The starting design is a 117-residue nanobody (VHH) modelled against an SCP2 domain-containing protein, where it lies across a patch of strands and loops and reaches a neighbouring helix.

Target sequence: MSEMTSIEISAEVRDRLNHLRVHPRETYSDLLSRLASRVQTEQPSWRVPLIYVRIQGTIRELERPIEISIEMDGEEYILYNHEYRLLAAAPDLSQGLKDIVDEFEENWDDFVLQDESTLLAGALELKEKLLSLLPGEA

Starting nanobody: QLQLVESGGGLVQAGGSLRLSCTASGSTLGMGWFRQGPGKEREFVAYIGNRYGNTYYADSVKGRFTISRDNAKNTLYLQMNSLKSEDTAVYYCAAVTTPTAYVFDVWGKGTRVTVSS

Folding the sequences together gives this model.
């Protein structure tokens, strides 16, 4: 068992770390360990171009492909695109891609379909980026 | 099984032009060109959509490259003008055969383009 310690970080840094979590139960220790492993060791990685997504139950062709980065973390694939706030972990790539598409649909519901008066500046930027991928949906 | 065969690669001087072709053995949905330069990750170059024929280009090639498609011949083209040394890469044709795969699910073997200074 590793000895537990503590570090002091600003609220701004804490908020940035929270946005990098892969799921709600990931502790800060797990998050920092994962990030440190990426910096200290090169992992096999590649990208696949996502071109179809689902919004409101309907499959839609994107205006352009977006690159989904894929890394191995032990026995799981980690799939992500930070620009569009997409992140998934899965035991195989097919499931990971389905999870990414589920997250895209959730982001559409949470940021594109919401009243702009309820969105902060970062969320408004994401809304604009998502709309650029499906410009006929505005 | 759907197959994609690229052709038209070769050696060309900077500032020159080259036209790549990609013939599909059957019908596809959207099609695109990707490239992988020496020591680099594969990157998107250009896309042409299936239904409306919308085109989209990577910023690095916008204004210099033109993607087009002849559906009657199942052939995708990439006209590359004003070539730069940075355009040196293996160019891959890719196609979507089913929307529920979400990604380009068929790839060609690639054709090499070398731009000499």

Residues are numbered sequentially along each chain, not by an antibody scheme. The binder's Phe34, Phe44, Tyr47, Phe104 and Trp107 cover a nonpolar patch formed by target Pro49, Ile51 and Pro65. Binder Tyr102 makes backbone-to-backbone hydrogen bonds with target Ile51 and Tyr52, while binder Tyr47 hydrogen-bonds to target Glu61. All structures and binding effects here are computed rather than measured, and may be mistaken. Each variant is compared with the parent sequence, the best design up to that point, and edits are always to the binder.

The first variant changes Tyr56 to Arg and Val103 to Leu. The tyrosine rests on target Arg64, and the valine on target Pro49, Leu50 and Leu97. It comes out far behind in the prediction, with no reliable pose. Arginine may be repelled by target Arg64, or leucine may fit poorly in the valine's place.

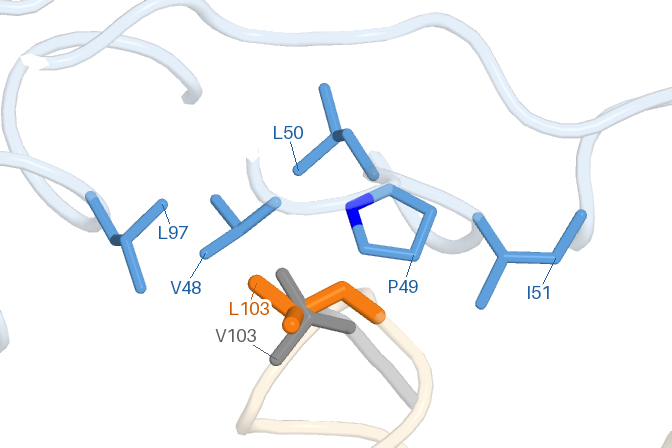
Val103 to Leu near target Pro49, Leu50 and Leu97, with the old side chain gray, the new one orange and target residues blue. The close-ups each come from a single predicted structure, whose polar contacts are dashed; the description keeps to bonds found in a majority of the models.

Val96 to Trp is paired with Tyr102 to Ile. Both old residues touch target Tyr52, and Tyr102 also reaches target Ile59, Lys98 and Val101. The prediction puts this variant far behind. It cannot be placed with confidence, perhaps because tryptophan crowds target Tyr52 or isoleucine covers less surface than the ring it replaces.

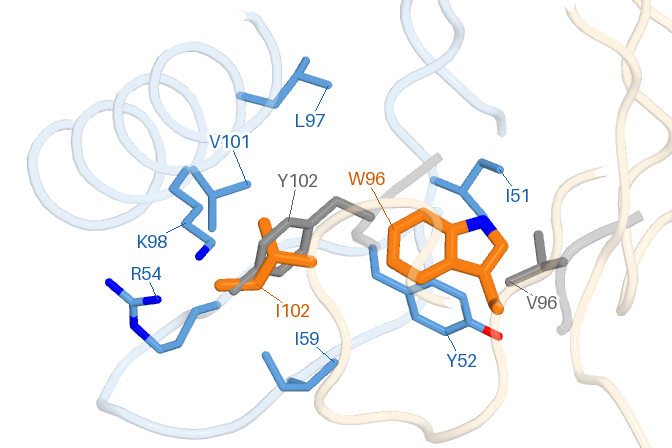
Val96 to Trp and Tyr102 to Ile, with target Tyr52, Ile59, Lys98 and Val101.

Next come Leu29 to Val and Phe104 to Tyr. The leucine only grazes target Tyr52, whereas the phenylalanine sits against target Pro49, Ile51 and Pro65. This pair comes out behind. There is no dependable pose to inspect, but burying a hydroxyl in a nonpolar patch would plausibly be costly.

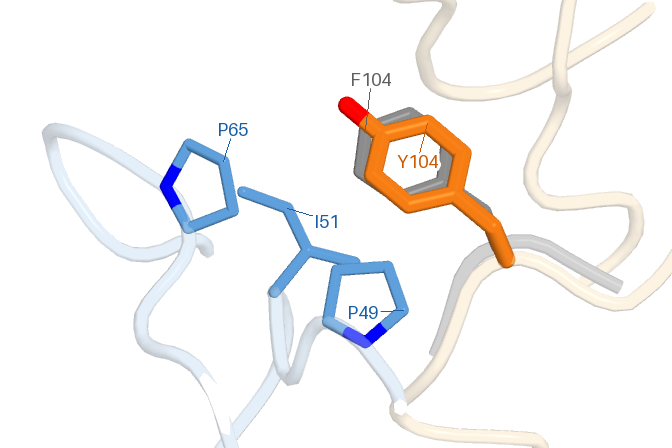
Phe104 to Tyr beside target Pro49, Ile51 and Pro65.

Arg51 to Thr and Thr100 to Glu replace, respectively, a residue that brushes target Glu61 and one with no consistent contact. The variant comes out far ahead in the prediction and becomes the parent sequence. Thr51 hydrogen-bonds to target Glu61 through both backbone and side chain, and Glu100 lies against target Ile59. Binder Tyr102 gains a hydrogen bond to target Arg54, while binder Glu41 loses its salt bridge to target Arg47. A short hydroxyl side chain may suit the target glutamate better than a long, flexible positive one, though either edit could supply the gain.

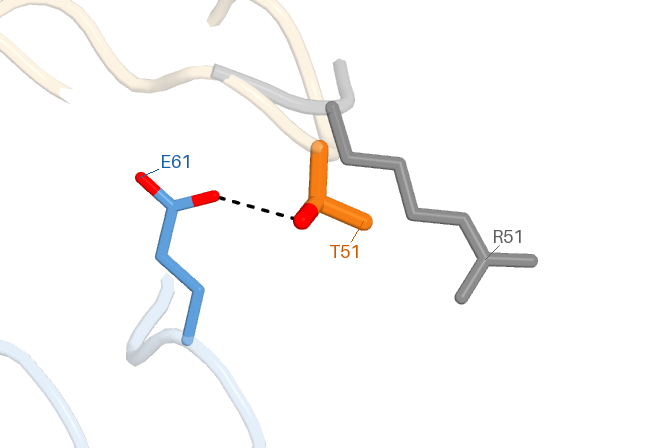
Arg51 to Thr beside target Glu61.

Tyr47 to Gln comes with Gly49 to Glu. The tyrosine covers target Ile51 and Pro65 and hydrogen-bonds to target Glu61, which the glycine scarcely reaches. The result falls far behind, and its pose is uncertain. Likely costs are the missing ring and a new negative charge beside the target's glutamate.

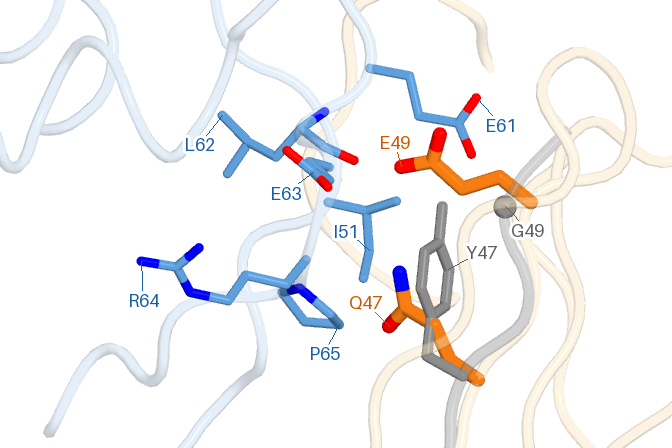
Tyr47 to Gln and Gly49 to Glu, with target Ile51, Glu61 and Pro65.

Gly30 to Val and Val96 to Ile both add nonpolar bulk. The glycine is marginally in touch with target Glu61, and Val96 leans on target Ile51 and Tyr52. The prediction places the variant ahead, and both edits are kept. The pose shifts: Val30 meets target Ile51 and Tyr52, Ile96 retains the latter, and the binder's own Tyr52 reaches target Leu62. The added packing may outweigh the losses, which include the hydrogen bond from binder Tyr47 to target Glu61.

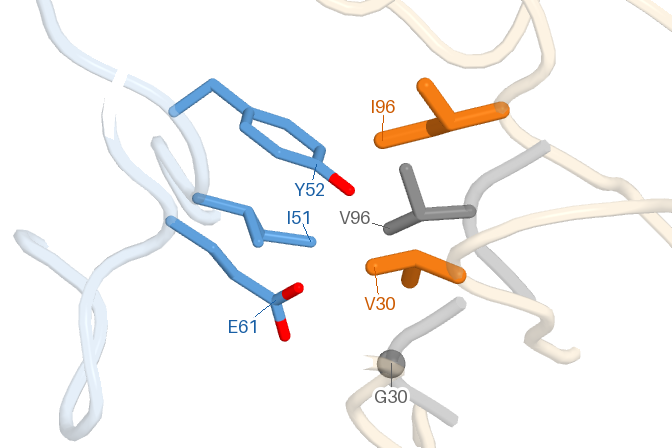
Gly30 to Val and Val96 to Ile, with target Ile51, Tyr52 and Glu61.

Val30 to Ala and Thr51 to Arg alter the valine lying on target Ile51 and Tyr52 and the threonine bonded to target Glu61. This variant lands far behind, without a trustworthy pose. Alanine probably gives up packing, and arginine probably cannot reproduce the threonine's close hydrogen bonds.

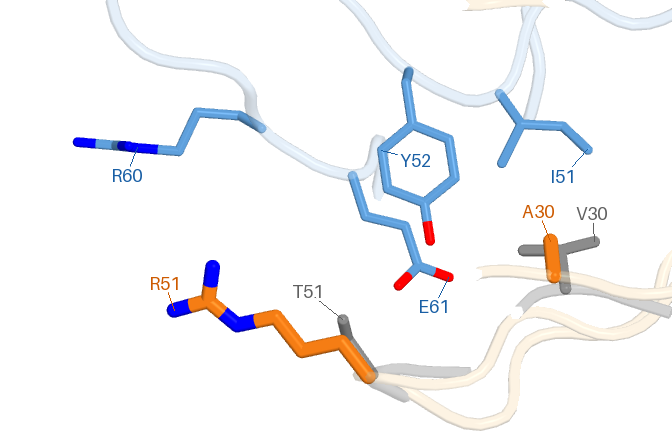
Val30 to Ala and Thr51 to Arg, with target Ile51, Tyr52 and Glu61.

Another variant combines Tyr47 to Phe with Tyr102 to Val. In the parent sequence, Tyr47 covers target Pro49, Ile51 and Pro65, while Tyr102 touches target Tyr52, Val53, Ile59, Lys98 and Val101 and hydrogen-bonds to Arg54. It comes out far behind in the prediction. Phe47 preserves the contacts at its position, but Val102 reaches only target Val101, making the lost ring at 102 the likelier cause.

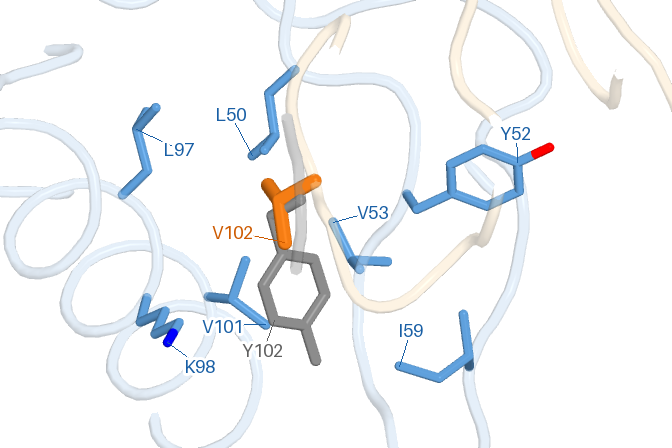
Tyr102 to Val among target Tyr52, Val53, Ile59, Lys98 and Val101.

Asn50 to Ile, at a residue whose backbone bonds to target Glu61, is tried with Tyr102 to Glu, at the ring spanning target Tyr52, Ile59 and Val101. The pair trails the parent sequence by a wide margin. Ile50 keeps the backbone bond, whereas Glu102 touches only target Val101. A carboxylate seems a poor substitute for an aromatic ring on this largely nonpolar surface.

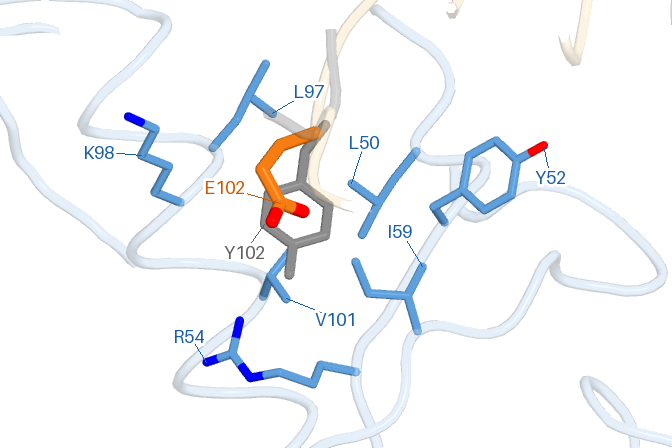
Tyr102 to Glu among target Tyr52, Arg54, Ile59 and Val101.

Asn54 to Lys and Tyr102 to Ala replace an asparagine bonded to the backbone of target Glu63 and that same ring. In the prediction, this variant is behind. Lys54 forms a salt bridge with target Glu63, and Ala102 makes backbone hydrogen bonds to target Ile51 and Tyr52 but lacks the ring's contacts. These bonds may explain why the setback is smaller than with the other replacements at 102.

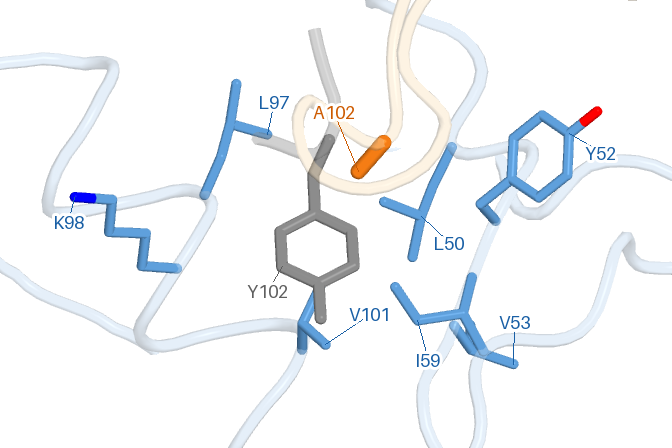
Tyr102 to Ala among target Tyr52, Ile59, Lys98 and Val101.

Thr51 to Asn and Tyr52 to Ser change adjacent binder residues, the first bonded to target Glu61 and the second resting on target Leu62 and Glu63. The variant comes out behind. Ser52 finds a hydrogen bond to target Glu61, but Asn51 has no lasting contact and binder Asn50 loses its backbone bond. The new bond apparently does not repay the lost bonds and ring packing.

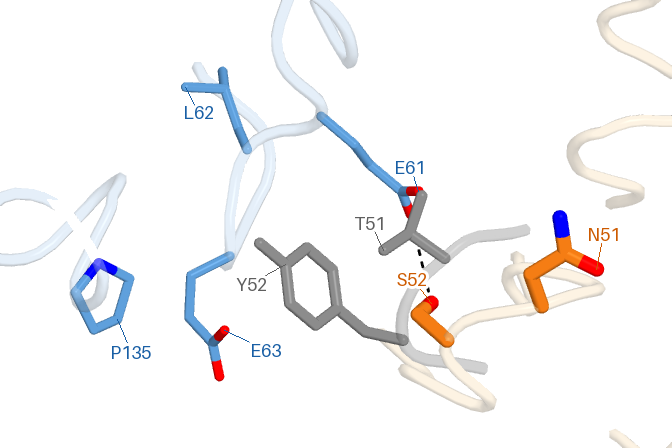
Thr51 to Asn and Tyr52 to Ser, with target Glu61, Leu62, Glu63 and Pro135.

Thr28 to Val and Gly49 to Ser involve a threonine with no regular target contact and a glycine at the fringe of target Glu61. This variant comes out ahead in the prediction and is carried forward. Val28 still has no regular contact, but Ser49 hydrogen-bonds to target Glu61, and binder Tyr52 gains a bond to that residue's backbone. Some contacts lapse, including binder Val30 on target Ile51. A small hydroxyl donor beside the target carboxylate is the likelier source of the gain, although it is not tested alone.

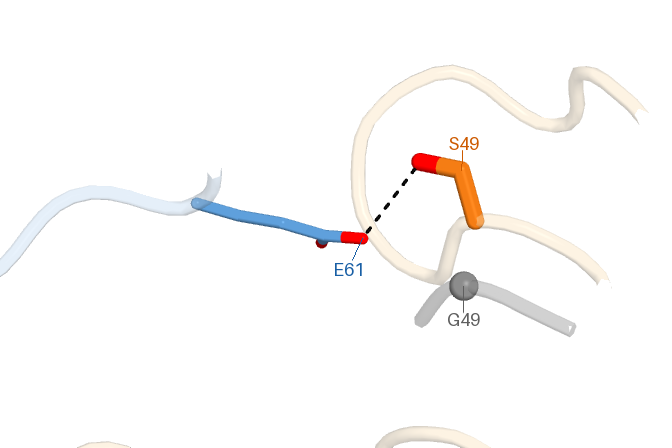
Gly49 to Ser beside target Glu61.

Thr55 to Pro and Asp105 to Asn both fall at positions without a steady hold on the target. The prediction puts the pair ahead, making it the new parent sequence. Neither new residue gains a steady contact, and binder Asn54 loses a hydrogen bond to target Glu63, so the contacts do not explain the result.

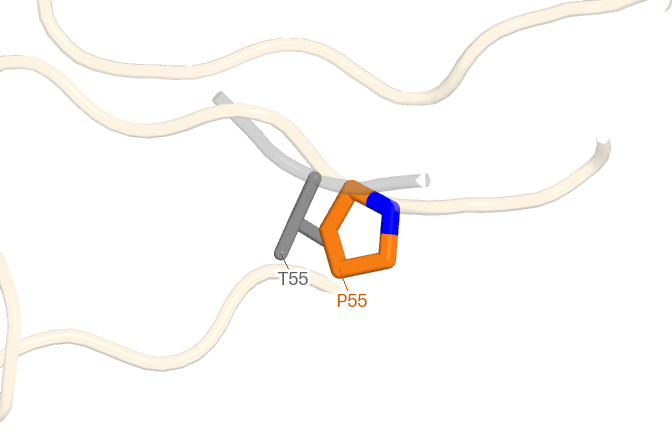
Thr55 to Pro, with no target residue close enough to be drawn.

Tyr47 to Asp and Ser49 to Met replace the ring on target Ile51 and Pro65 and the hydroxyl bonded to target Glu61. The variant drops far behind, and no convincing pose emerges. Aspartate probably suits the nonpolar patch poorly, and methionine cannot donate the serine's hydrogen bond.

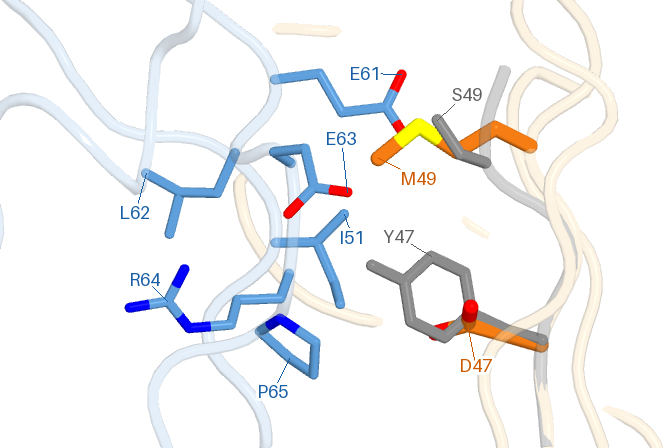
Tyr47 to Asp and Ser49 to Met, with target Ile51, Glu61 and Pro65.

Tyr47 to Met, again over target Ile51 and Pro65, is joined by Asn50 to Tyr, where the backbone bonds to target Glu61. Together they come out behind. Met47 maintains the packing, but Tyr50 has no stable contact and binder Thr51 also loses its backbone bond to target Glu61. Since isoleucine at 50 keeps its bond, the larger ring may be displacing this stretch of the binder.

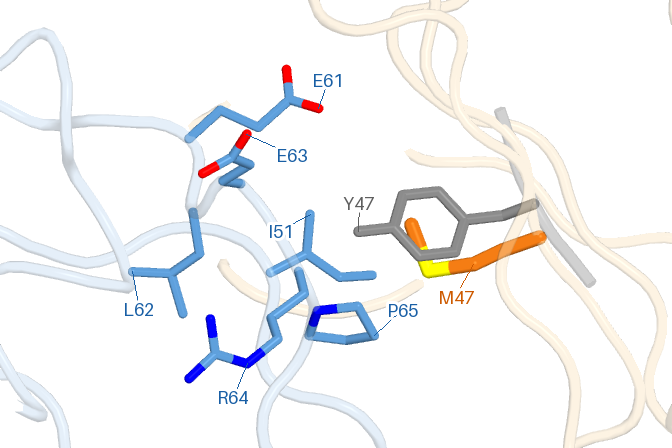
Tyr47 to Met, with target Ile51, Glu61 and Pro65.

Val30 to Tyr and Ser49 to Asn enlarge residues that contact target Tyr52 and Glu61, respectively. The prediction leaves this variant far behind. Tyr30 touches target Ile51, Tyr52 and Glu61, and both new side chains hydrogen-bond to that glutamate, yet binder Asn50 and Thr51 lose their bonds to it. The larger residues appear to gain their contacts at the expense of a better arrangement.

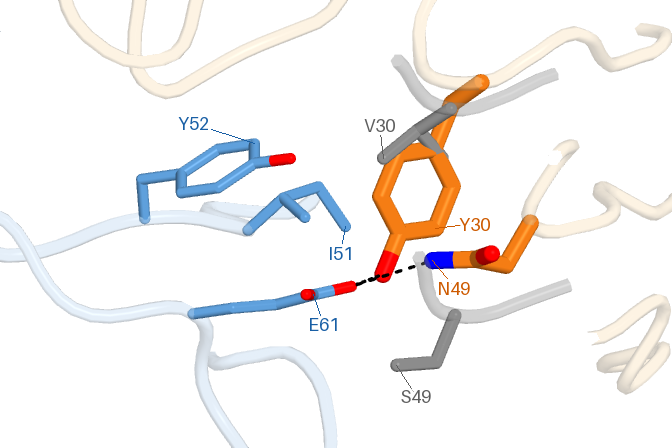
Val30 to Tyr and Ser49 to Asn, with target Ile51, Tyr52 and Glu61.

The best design overall carries Thr28 to Val, Gly30 to Val, Gly49 to Ser, Arg51 to Thr, Thr55 to Pro, Val96 to Ile, Thr100 to Glu and Asp105 to Asn. It comes out far ahead of the starting design in the prediction, with a confidently modelled interface.

Final nanobody: QLQLVESGGGLVQAGGSLRLSCTASGSVLVMGWFRQGPGKEREFVAYISNTYGNPYYADSVKGRFTISRDNAKNTLYLQMNSLKSEDTAVYYCAAITTPEAYVFNVWGKGTRVTVSS

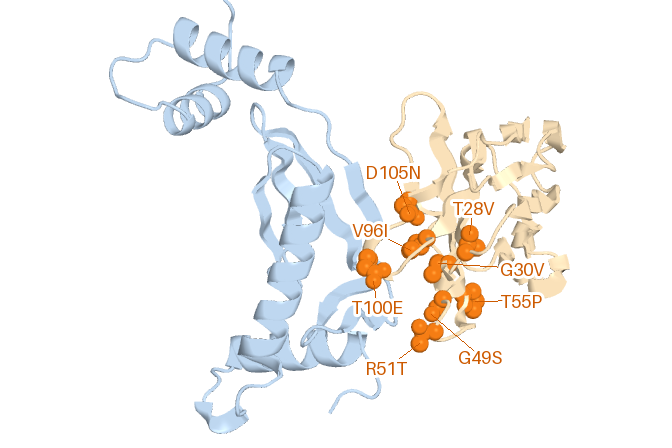
The whole final complex, with the target pale blue, the binder pale orange and side chains that differ from the start as orange spheres.

Because the edits come in pairs, what this target wants at any one position is an inference. The predictions favor small hydroxyl side chains around target Glu61: binder Ser49 and Thr51, supported by the backbone at 50 and a tyrosine at 52. They favor tyrosine at binder 102, spanning target Tyr52, Ile59 and Val101 and bonding to Arg54, with medium-sized nonpolar residues at binder 30 and 96 also meeting target Tyr52. Over target Pro49, Ile51 and Pro65, they favor keeping the binder's aromatic cover, including Tyr47 and Phe104. They argue against removing the ring at 102, putting glutamine or aspartate at 47, and adding bulky side chains at 30 or 49 to 51 that may disturb the hydrogen bonds to target Glu61, even when those side chains make contacts of their own.